A helical minibinder against a DUF5655 domain-containing protein

The surface that this binder covers on its target, a DUF5655 domain-containing protein from Pseudomonadota, is built mostly of helices and the loops beside them. It offers tyrosine, methionine and leucine side chains for packing, with polar groups among and around them.

The target sequence is: MNNEATEKYLETAKKNVLAKTGKTVEHWAEVVKASGIEKVGQQVAMLKEKHGITHGYAQMICQIASGRLDASPDELLEMQFKGKESLRPLHDTITTYAGKLGKDVGIDPGKTATSLRRSKKFATIVPASKTRIDLGINLKGTPGTDRLAEEKPGAMCTHKVRLESAVDFDAEVKAWLKEAYEKA

The starting design is a 90-residue minibinder: SKEEIKKALVKFAEEIEASEEDIAEQKRLMEGQESEEDYEDLQDWLKHIKELKEKLKGYSEERKQEILRETFEELMMFLRLRELINKKNQ

Modelled complex:
């Protein structure tokens, strides 16, 4: 789904909120903000219990109220590495290498992970703890090793590599990432 | 685990006989959902689906499928909105 289709889908979703609930998404976002409730699950429960909103629409309203739709890539990276700032140089080392793989590489920071893609996603960079990045790599059909752990069927990436420092992002890991890029 | 949650949500799509195209789209949309908050939301969806199935035990199979398919459509709307959030990294 391209960006134009995604934005058209958002407009359809907002119309559905109005039709299903009788109030705009903006109204509900203000209700959530006024509640003072910080945990998303409790916000969802409040909308369901006090206002009779279905689970899916309550979730959508809370996603909009989070402010994430307005976040820049830099803001998303700040969120991603909050409390994990020591991992930022390793993340940047990986994205720098990935960017050199080809002009068609997309680097998509998110609140909790950075996706690497061509026409489809080939890798994911996840600050999994304060000291570890989990590098998800799509290498369908490749047997796993001790370092290149196979993920279960249905997982978002086929394999995962644990990285704790720049030393761990070595020629072997770079070769796997390059292969995933070439197969994407 | 996070992988188990995603697998269970795909199984739900299979149980309501979602098309191969919809299941592929669901998997693609979930690829970008890796935060603890994302997984808490997906787990909350599984809990909701489980509770809904229990509530529906007295319904006809036709009515159960209708309600569960509507629930799947809501899940897909949620996932697409989450993707929109993730794509605002221009």
């Amino acid at each position: 789904m391209n960006n134009e289709a995604t934005e058209k889908y958002l407009e359809t979703a907002k119309k559905n909120v109005l039709a299903k609930t009788g109030k705009t998404v903006e109204h509900w976002a203000e209700v959530v903000k006024a509640s003072g409730i910080e945990k998303v699950g409790q916000q969802v429960a409040m909308l369901k219990e006090k206002h009779g909103i279905t689970h899916g629409y309550a979730q959508m309203i809370c996603q909009i109220a989070s402010g994430r739709l307005d976040a820049s890539p830099d803001e998303l990276l700040e969120m991603q590495f909050k409390g994990k700032e020591s991992l930022r140089p390793l993340h940047d080392t990986i994205t720098t290498y990935a960017g050199k793989l080809g002009k068609d590489v997309g680097i998509d920071p998110g609140k909790t992970a950075t996706s690497l893609r061509r026409s489809k996603k080939f890798a994911t960079i996840v600050p999994a703890s304060k000291t570890r990045i989990d590098l998800g790599i799509n290498l369908k059909g490749t047997p796993g090793t001790d370092r290149l752990a196979e993920e279960k069927p249905g997982a978002m990436c086929t394999h995962k590599v644990r990285l704790e420092s720049a030393v761990d992002f070595d020629a072997e890991v770079k070769a796997w990432l390059k292969e995933a890029y070439e197969k994407a | 685990s996070k992988e188990e949650i995603k697998k269970a949500l795909v199984k739900f799509a299979e149980e309501i006989e979602a098309s191969e195209e919809d299941i592929a789209e669901q998997k693609r949309l979930m690829e970008g959902q890796e935060s603890e908050e994302d997984y808490e939301d997906l787990q909350d969806w599984l809990k909701h689906i489980k509770e809904l199935k229990e509530k529906l035990k007295g319904y006809s199979e036709e009515r159960k499928q209708e309600i569960l398919r509507e629930t799947f459509e809501e899940l897909m709307m949620f996932l697409r909105l989450r993707e929109l959030i993730n794509k605002k990294n221009q």

All structures and effects of sequence changes described here are inferred from computation, not measured.

The binder's fourth helix makes most of the starting interface. Its E74 hydrogen bonds to target T54 and the backbone of G56, while its M77, F78, L81 and I85 cover a stretch from target Y57 to L69. From the third helix, W45 and H48 rest against target H55. Each variant carries substitutions in the binder and is compared with its parent, the best design so far.

The first variant combines E31->L, away from the interface in helix 2, with F78->Y, where phenylalanine lies against target Q59 and Q63. Predicted binding stays level. Tyrosine keeps both contacts although the pose shifts, suggesting that the site has room for a hydroxyl on the ring.

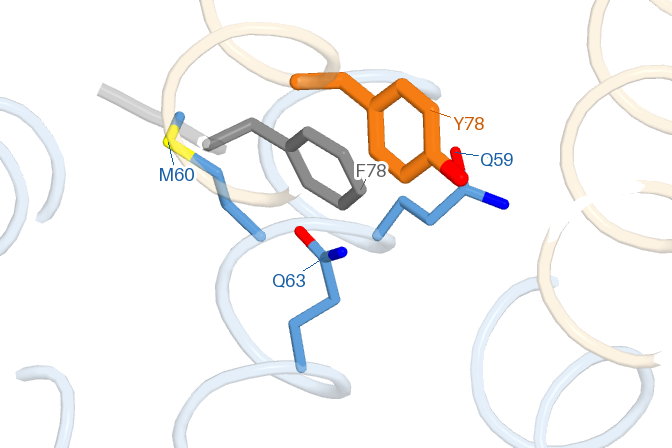
F78->Y near target Q59, M60 and Q63, with the old side chain gray, the new one orange and target residues blue. The close-ups each come from a single predicted structure, whose polar contacts are dashed; a bond that most other predictions lack is treated as absent in the text.

G32->D changes a helix 2 glycine with no lasting contact, and D44->H a helix 3 aspartate that grazes target H55 and Q59. This variant is predicted to bind more weakly than the parent. It cannot be placed reliably on the target, so no contacts explain the loss.

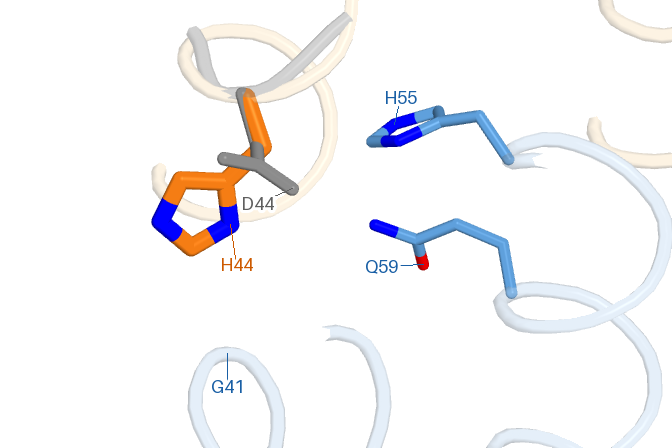
D44->H with target G41, H55 and Q59.

R28->Y and G32->Y replace two helix 2 residues that stand clear of the target. The modelled complex is likely no different in strength from the parent's. Neither tyrosine finds a partner, so the added aromatic surface seems to go unused.

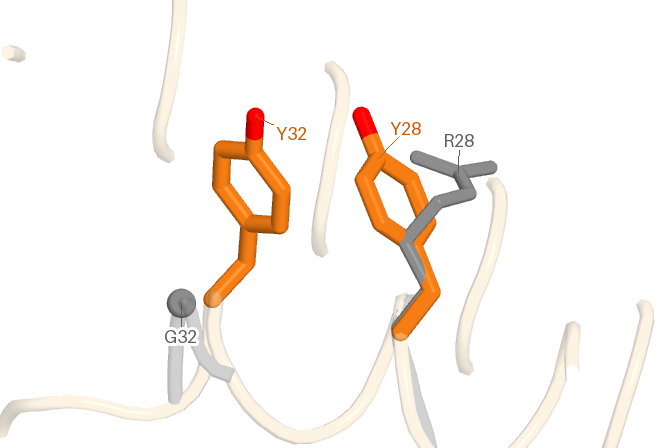
R28->Y and G32->Y, with no target residue near enough to draw.

E4->W in helix 1 and E31->K in helix 2 remove glutamates that also lack steady contacts. In the prediction, the binder appears to match the parent. Both new residues stay off the target, and a contact gained between binder M77 and target N16 brings no evident benefit.

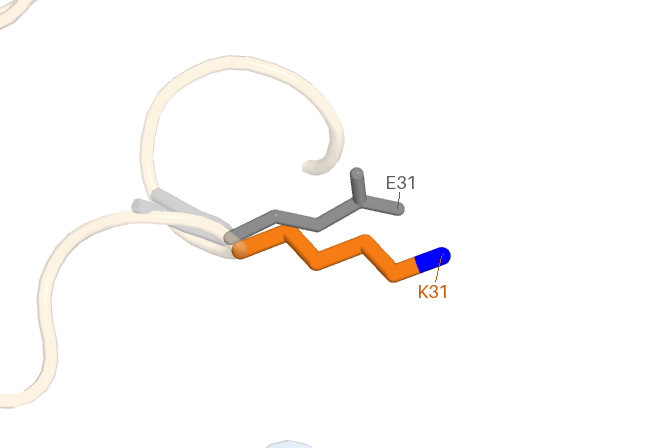
E31->K, with no target residue within drawing range.

H48->L replaces the histidine against target H55, while E74->A replaces the glutamate that hydrogen bonds to target T54 and G56 and leans on Y57. Predicted binding drops sharply, and no dependable pose emerges. Alanine's side chain cannot make those hydrogen bonds, a plausible cause, although the two substitutions are not tested separately.

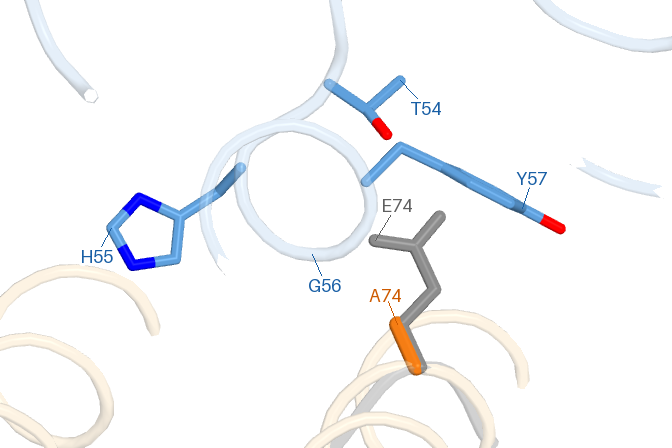
E74->A with target T54, H55, G56 and Y57.

In helix 4, R80->E reverses the charge of a residue lying against target Y9, and N89->H replaces one that only brushes target L76, D108 and P109. The variant is predicted to bind more tightly and becomes the parent. H89 hydrogen bonds to the backbone of target R68 and rests on L76, while E80 just reaches target Y9, and some packing on target Q63 and I64 is lost. The histidine may secure the end of the helix, though the charge reversal could also contribute.

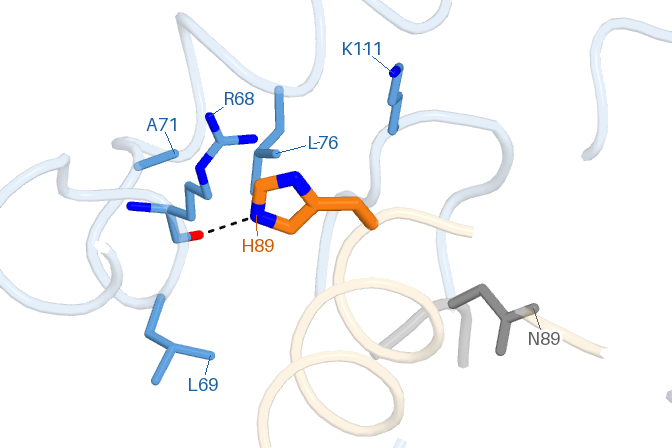
N89->H among target R68, L69, A71, L76 and K111.

R82->K alters a positive residue close to the like charge of target R68, and Q90->E alters the binder's free terminal residue. The computed complex is likely as tight as the parent's. Lysine leaves the same charge beside target R68 and E90 makes no lasting contact, which may be why little changes.

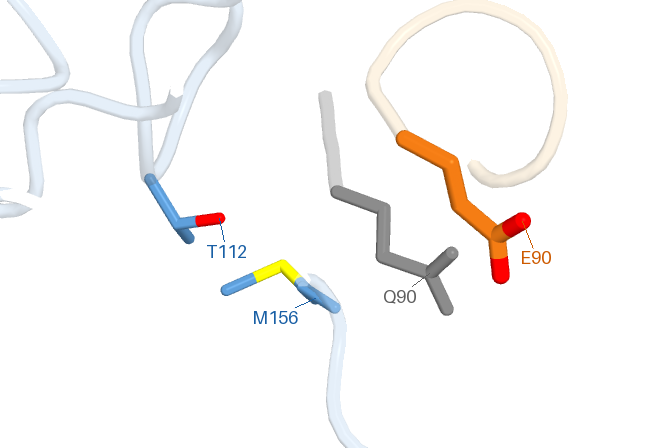
Q90->E with target T112 and M156.

E74->T shortens the side chain bonded to target T54 and G56, and F78->R replaces the ring against target Q59. With both in place, the binder is expected to fall far short of the parent. Its position on the target becomes uncertain. Threonine probably lacks the reach and charge of glutamate, and arginine may be a poor substitute for the ring.

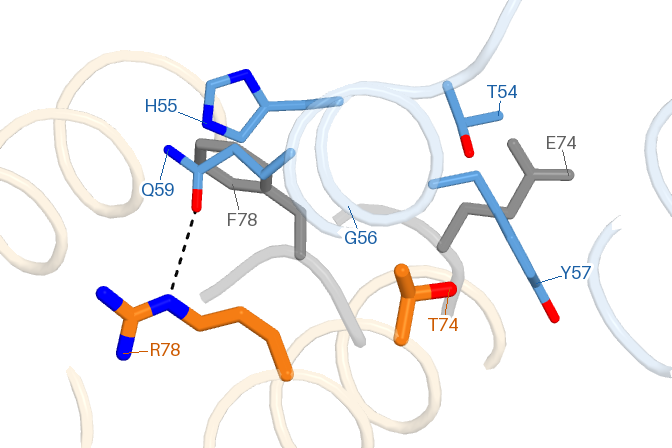
E74->T and F78->R with target T54, H55, G56, Y57 and Q59.

E37->D shortens a helix 3 glutamate that forms a salt bridge with target R68 in this parent. It comes with K88->V, where lysine lies against target L69 and hydrogen bonds to its backbone. Predicted binding drops. D37 loses the bridge, and V88 touches target M1 instead of L69. Aspartate keeps the charge but is one methylene shorter, apparently too short here, though either loss could matter.

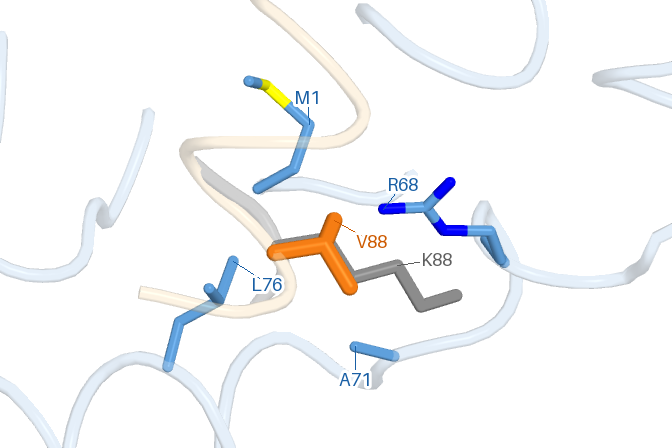
K88->V with target M1, R68, A71 and L76.

E34->K changes a loop residue with no steady contact, and H48->V the histidine against target H55. This variant is predicted to bind more tightly, and both substitutions are carried forward. Valine keeps the contact with target H55, while K34 stays free. Binder W45 gains a hydrogen bond to target Q59, and binder I85 regains its packing on target Q63. A compact side chain at 48 may let the helices settle better, but a longer-range effect of the loop's charge cannot be excluded.

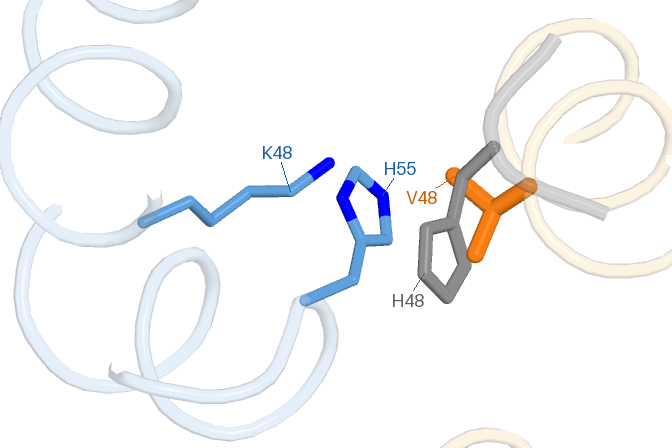
H48->V beside target K48 and H55.

E37->R reverses the charge paired with target R68, and I85->F enlarges a residue nestled among target Q63, R68 and L69. The modelled complex is likely much looser than the parent's. The salt bridge disappears and F85 merely grazes target Q63. Arginine is presumably repelled by the former partner, and the rigid ring may not fit where isoleucine does.

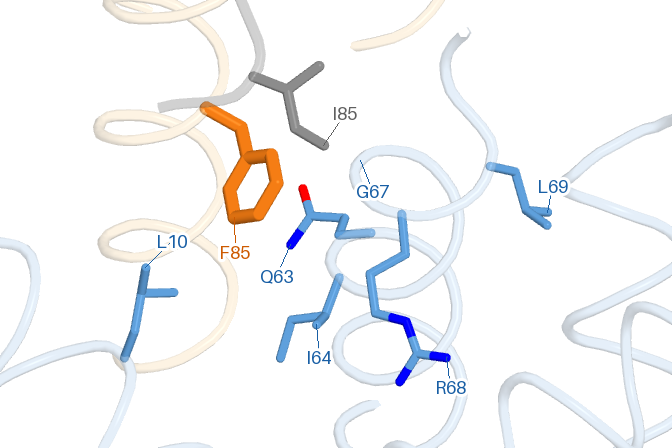
I85->F among target L10, Q63, I64, G67, R68 and L69.

E37->D again shortens the partner of target R68, now alongside E80->K, where glutamate rests on target Y9. The binder is predicted to underperform the parent by a wide margin. D37 once more loses the bridge, while K80 still meets target Y9. The missing bridge is a likely contributor, and any penalty at 80 may concern charge more than packing.

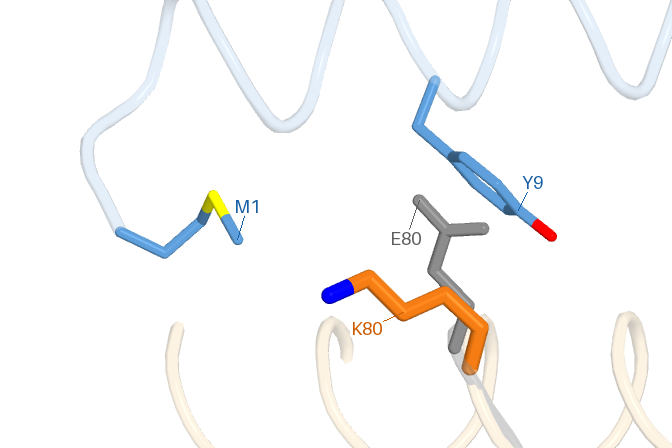
E80->K with target M1 and Y9.

E80->R and H89->N restore two starting residues, replacing the glutamate on target Y9 and the histidine that bonds to the target R68 backbone and now touches K111. Predicted binding falls steeply. R80 still lies against target Y9, but N89 loses the hydrogen bond and only skims target R68, G110 and K111. This supports the value of the E80 and H89 pair without separating their contributions.

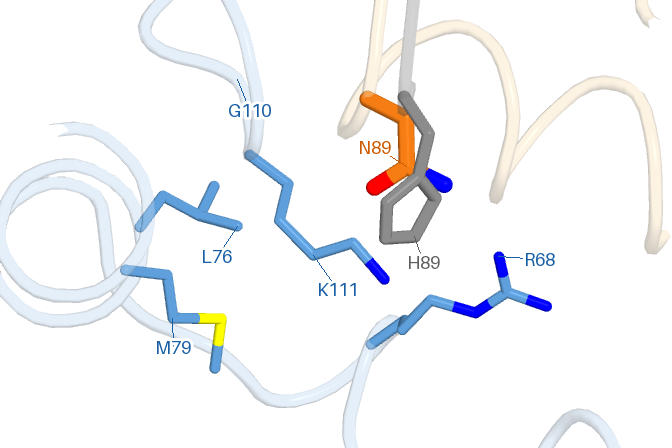
H89->N with target R68, L76, M79, G110 and K111.

K88->L and H89->R replace the residues that hydrogen bond to the target backbone at L69 and R68, respectively. Variant and parent are predicted to bind about equally, so the parent stays. L88 loses its bond but still rests on target L69, and R89 bonds to the backbone of target G67 and R68. Position 89 seems to accept another donor with enough reach, though a gain there could mask a loss at 88.

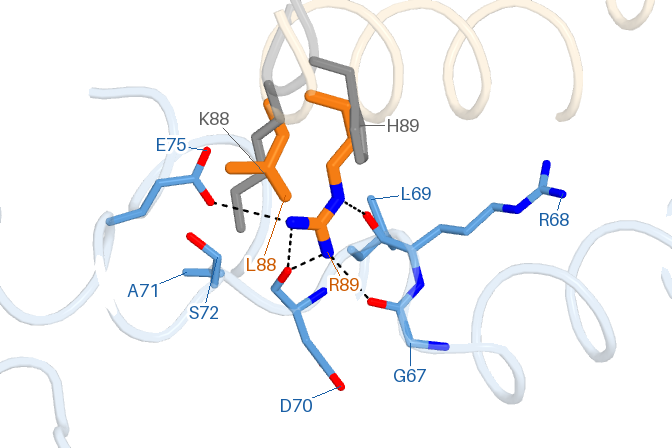
K88->L and H89->R with target G67 through S72 and E75.

E21->A changes a helix 2 residue away from the interface, and D41->F a helix 3 aspartate that scarcely reaches target Q59. The computed complex is likely tighter, and this variant becomes the parent. A21 makes no steady contact, whereas F41 spreads across target V40, Q59 and Q63. Binder R82 gains a hydrogen bond to target Q63 as binder W45 loses its bond to target Q59. The ring's broader packing is the likeliest explanation, although it is not tested alone.

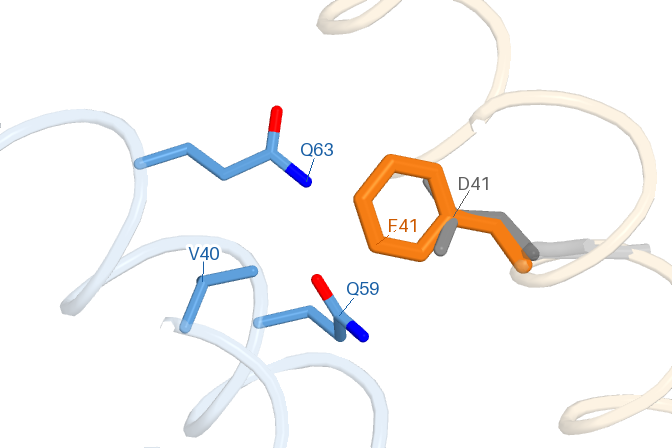
D41->F beside target V40, Q59 and Q63.

E74->K reverses the charge beside target T54 and G56, and F78->G removes the ring on target Q59. In the prediction, the binder appears far weaker than the parent. It adopts a different pose, with K74 bonded to the backbone of target L69 and G78 hardly meeting target Q63. Losing both original contacts probably unseats helix 4, and glycine may also destabilize it.

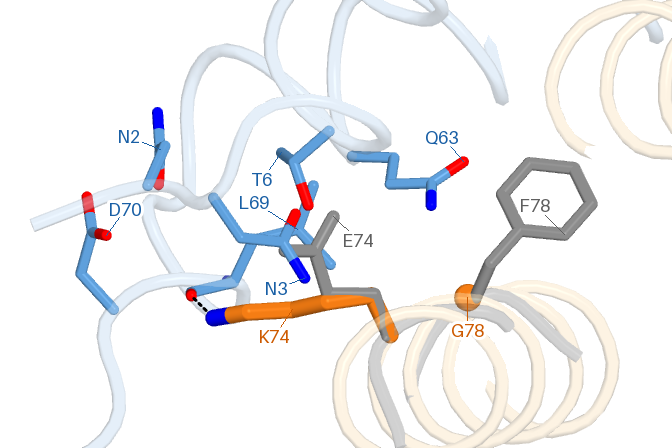
E74->K and F78->G with target N2, N3, T6, Q63, L69 and D70.

E74->A removes the carboxylate bonded to target T54 and G56, while L84->D puts one where leucine lies against target Y9. Predicted binding drops greatly, leaving no trustworthy pose. The result fits the other replacements of E74, though a charge in place of nonpolar packing could add its own cost.

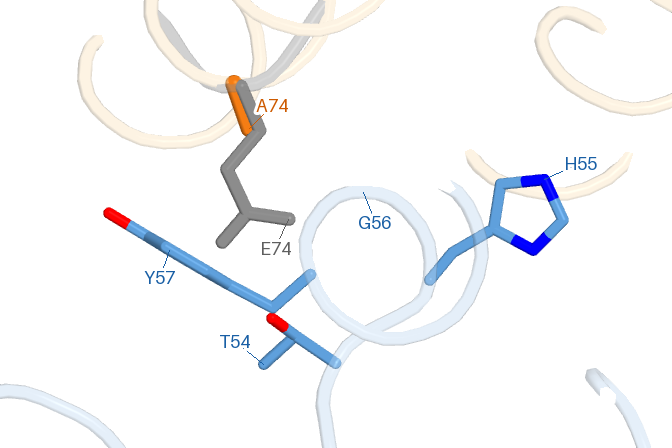
E74->A near target T54, H55, G56 and Y57.

D44->L replaces the aspartate grazing target H55, and L84->I reshapes the leucine on target Y9. The variant is predicted to bind much more weakly than the parent. Yet L44 now lies against target H55, and I84 meets target T6, Y9 and L69. Binder F41 does lose its packing on target Q59, but the contacts do not readily explain so large a decline.

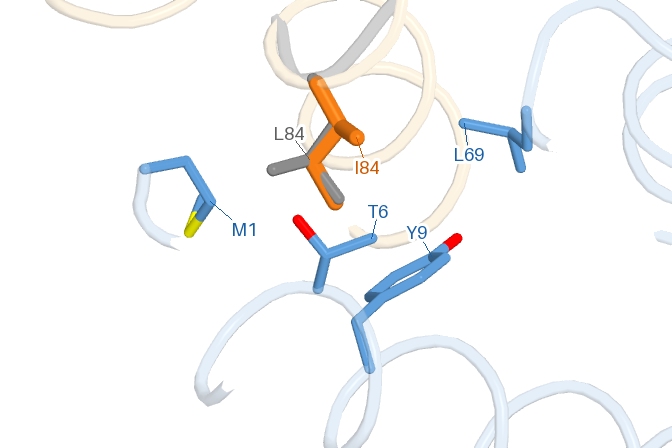
L84->I with target M1, T6, Y9 and L69.

The best design carries E21->A, E34->K, D41->F, H48->V, R80->E and N89->H. Its interface is modelled with confidence, and its predicted binding is far better than that of the start.

Its sequence is: SKEEIKKALVKFAEEIEASEADIAEQKRLMEGQKSEEDYEFLQDWLKVIKELKEKLKGYSEERKQEILRETFEELMMFLELRELINKKHQ

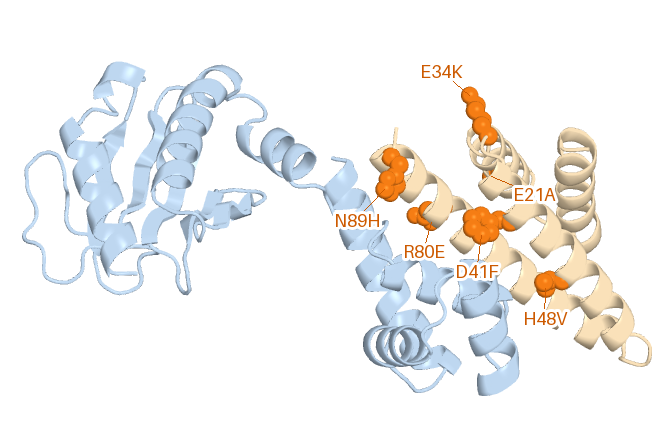
The whole final complex, with the target pale blue, the binder pale orange and side chains that differ from the start as orange spheres.

For this target, the predictions favor a binder whose fourth helix is held by polar contacts at both ends of its footprint: glutamate at 74 for target T54 and G56, and histidine or arginine at 89 for the target backbone around R68. Between them, binder M77, L81, L84 and I85 supply nonpolar packing across target Y9, M60, Q63 and L69, with an aromatic ring at 78 and, apparently, glutamate at 80. On helix 3 they favor glutamate at 37, long enough to reach target R68, phenylalanine at 41 and compact valine at 48, alongside the unchanged W45.

Because substitutions come in pairs, these individual preferences remain inferences. The variants predicted to lose ground are those that replace binder E74, E37 or D44, put a bulky ring at 85, or return a positive charge to 80. Changes confined to positions away from the target bring no predicted gain, and additional contacts alone do not guarantee one.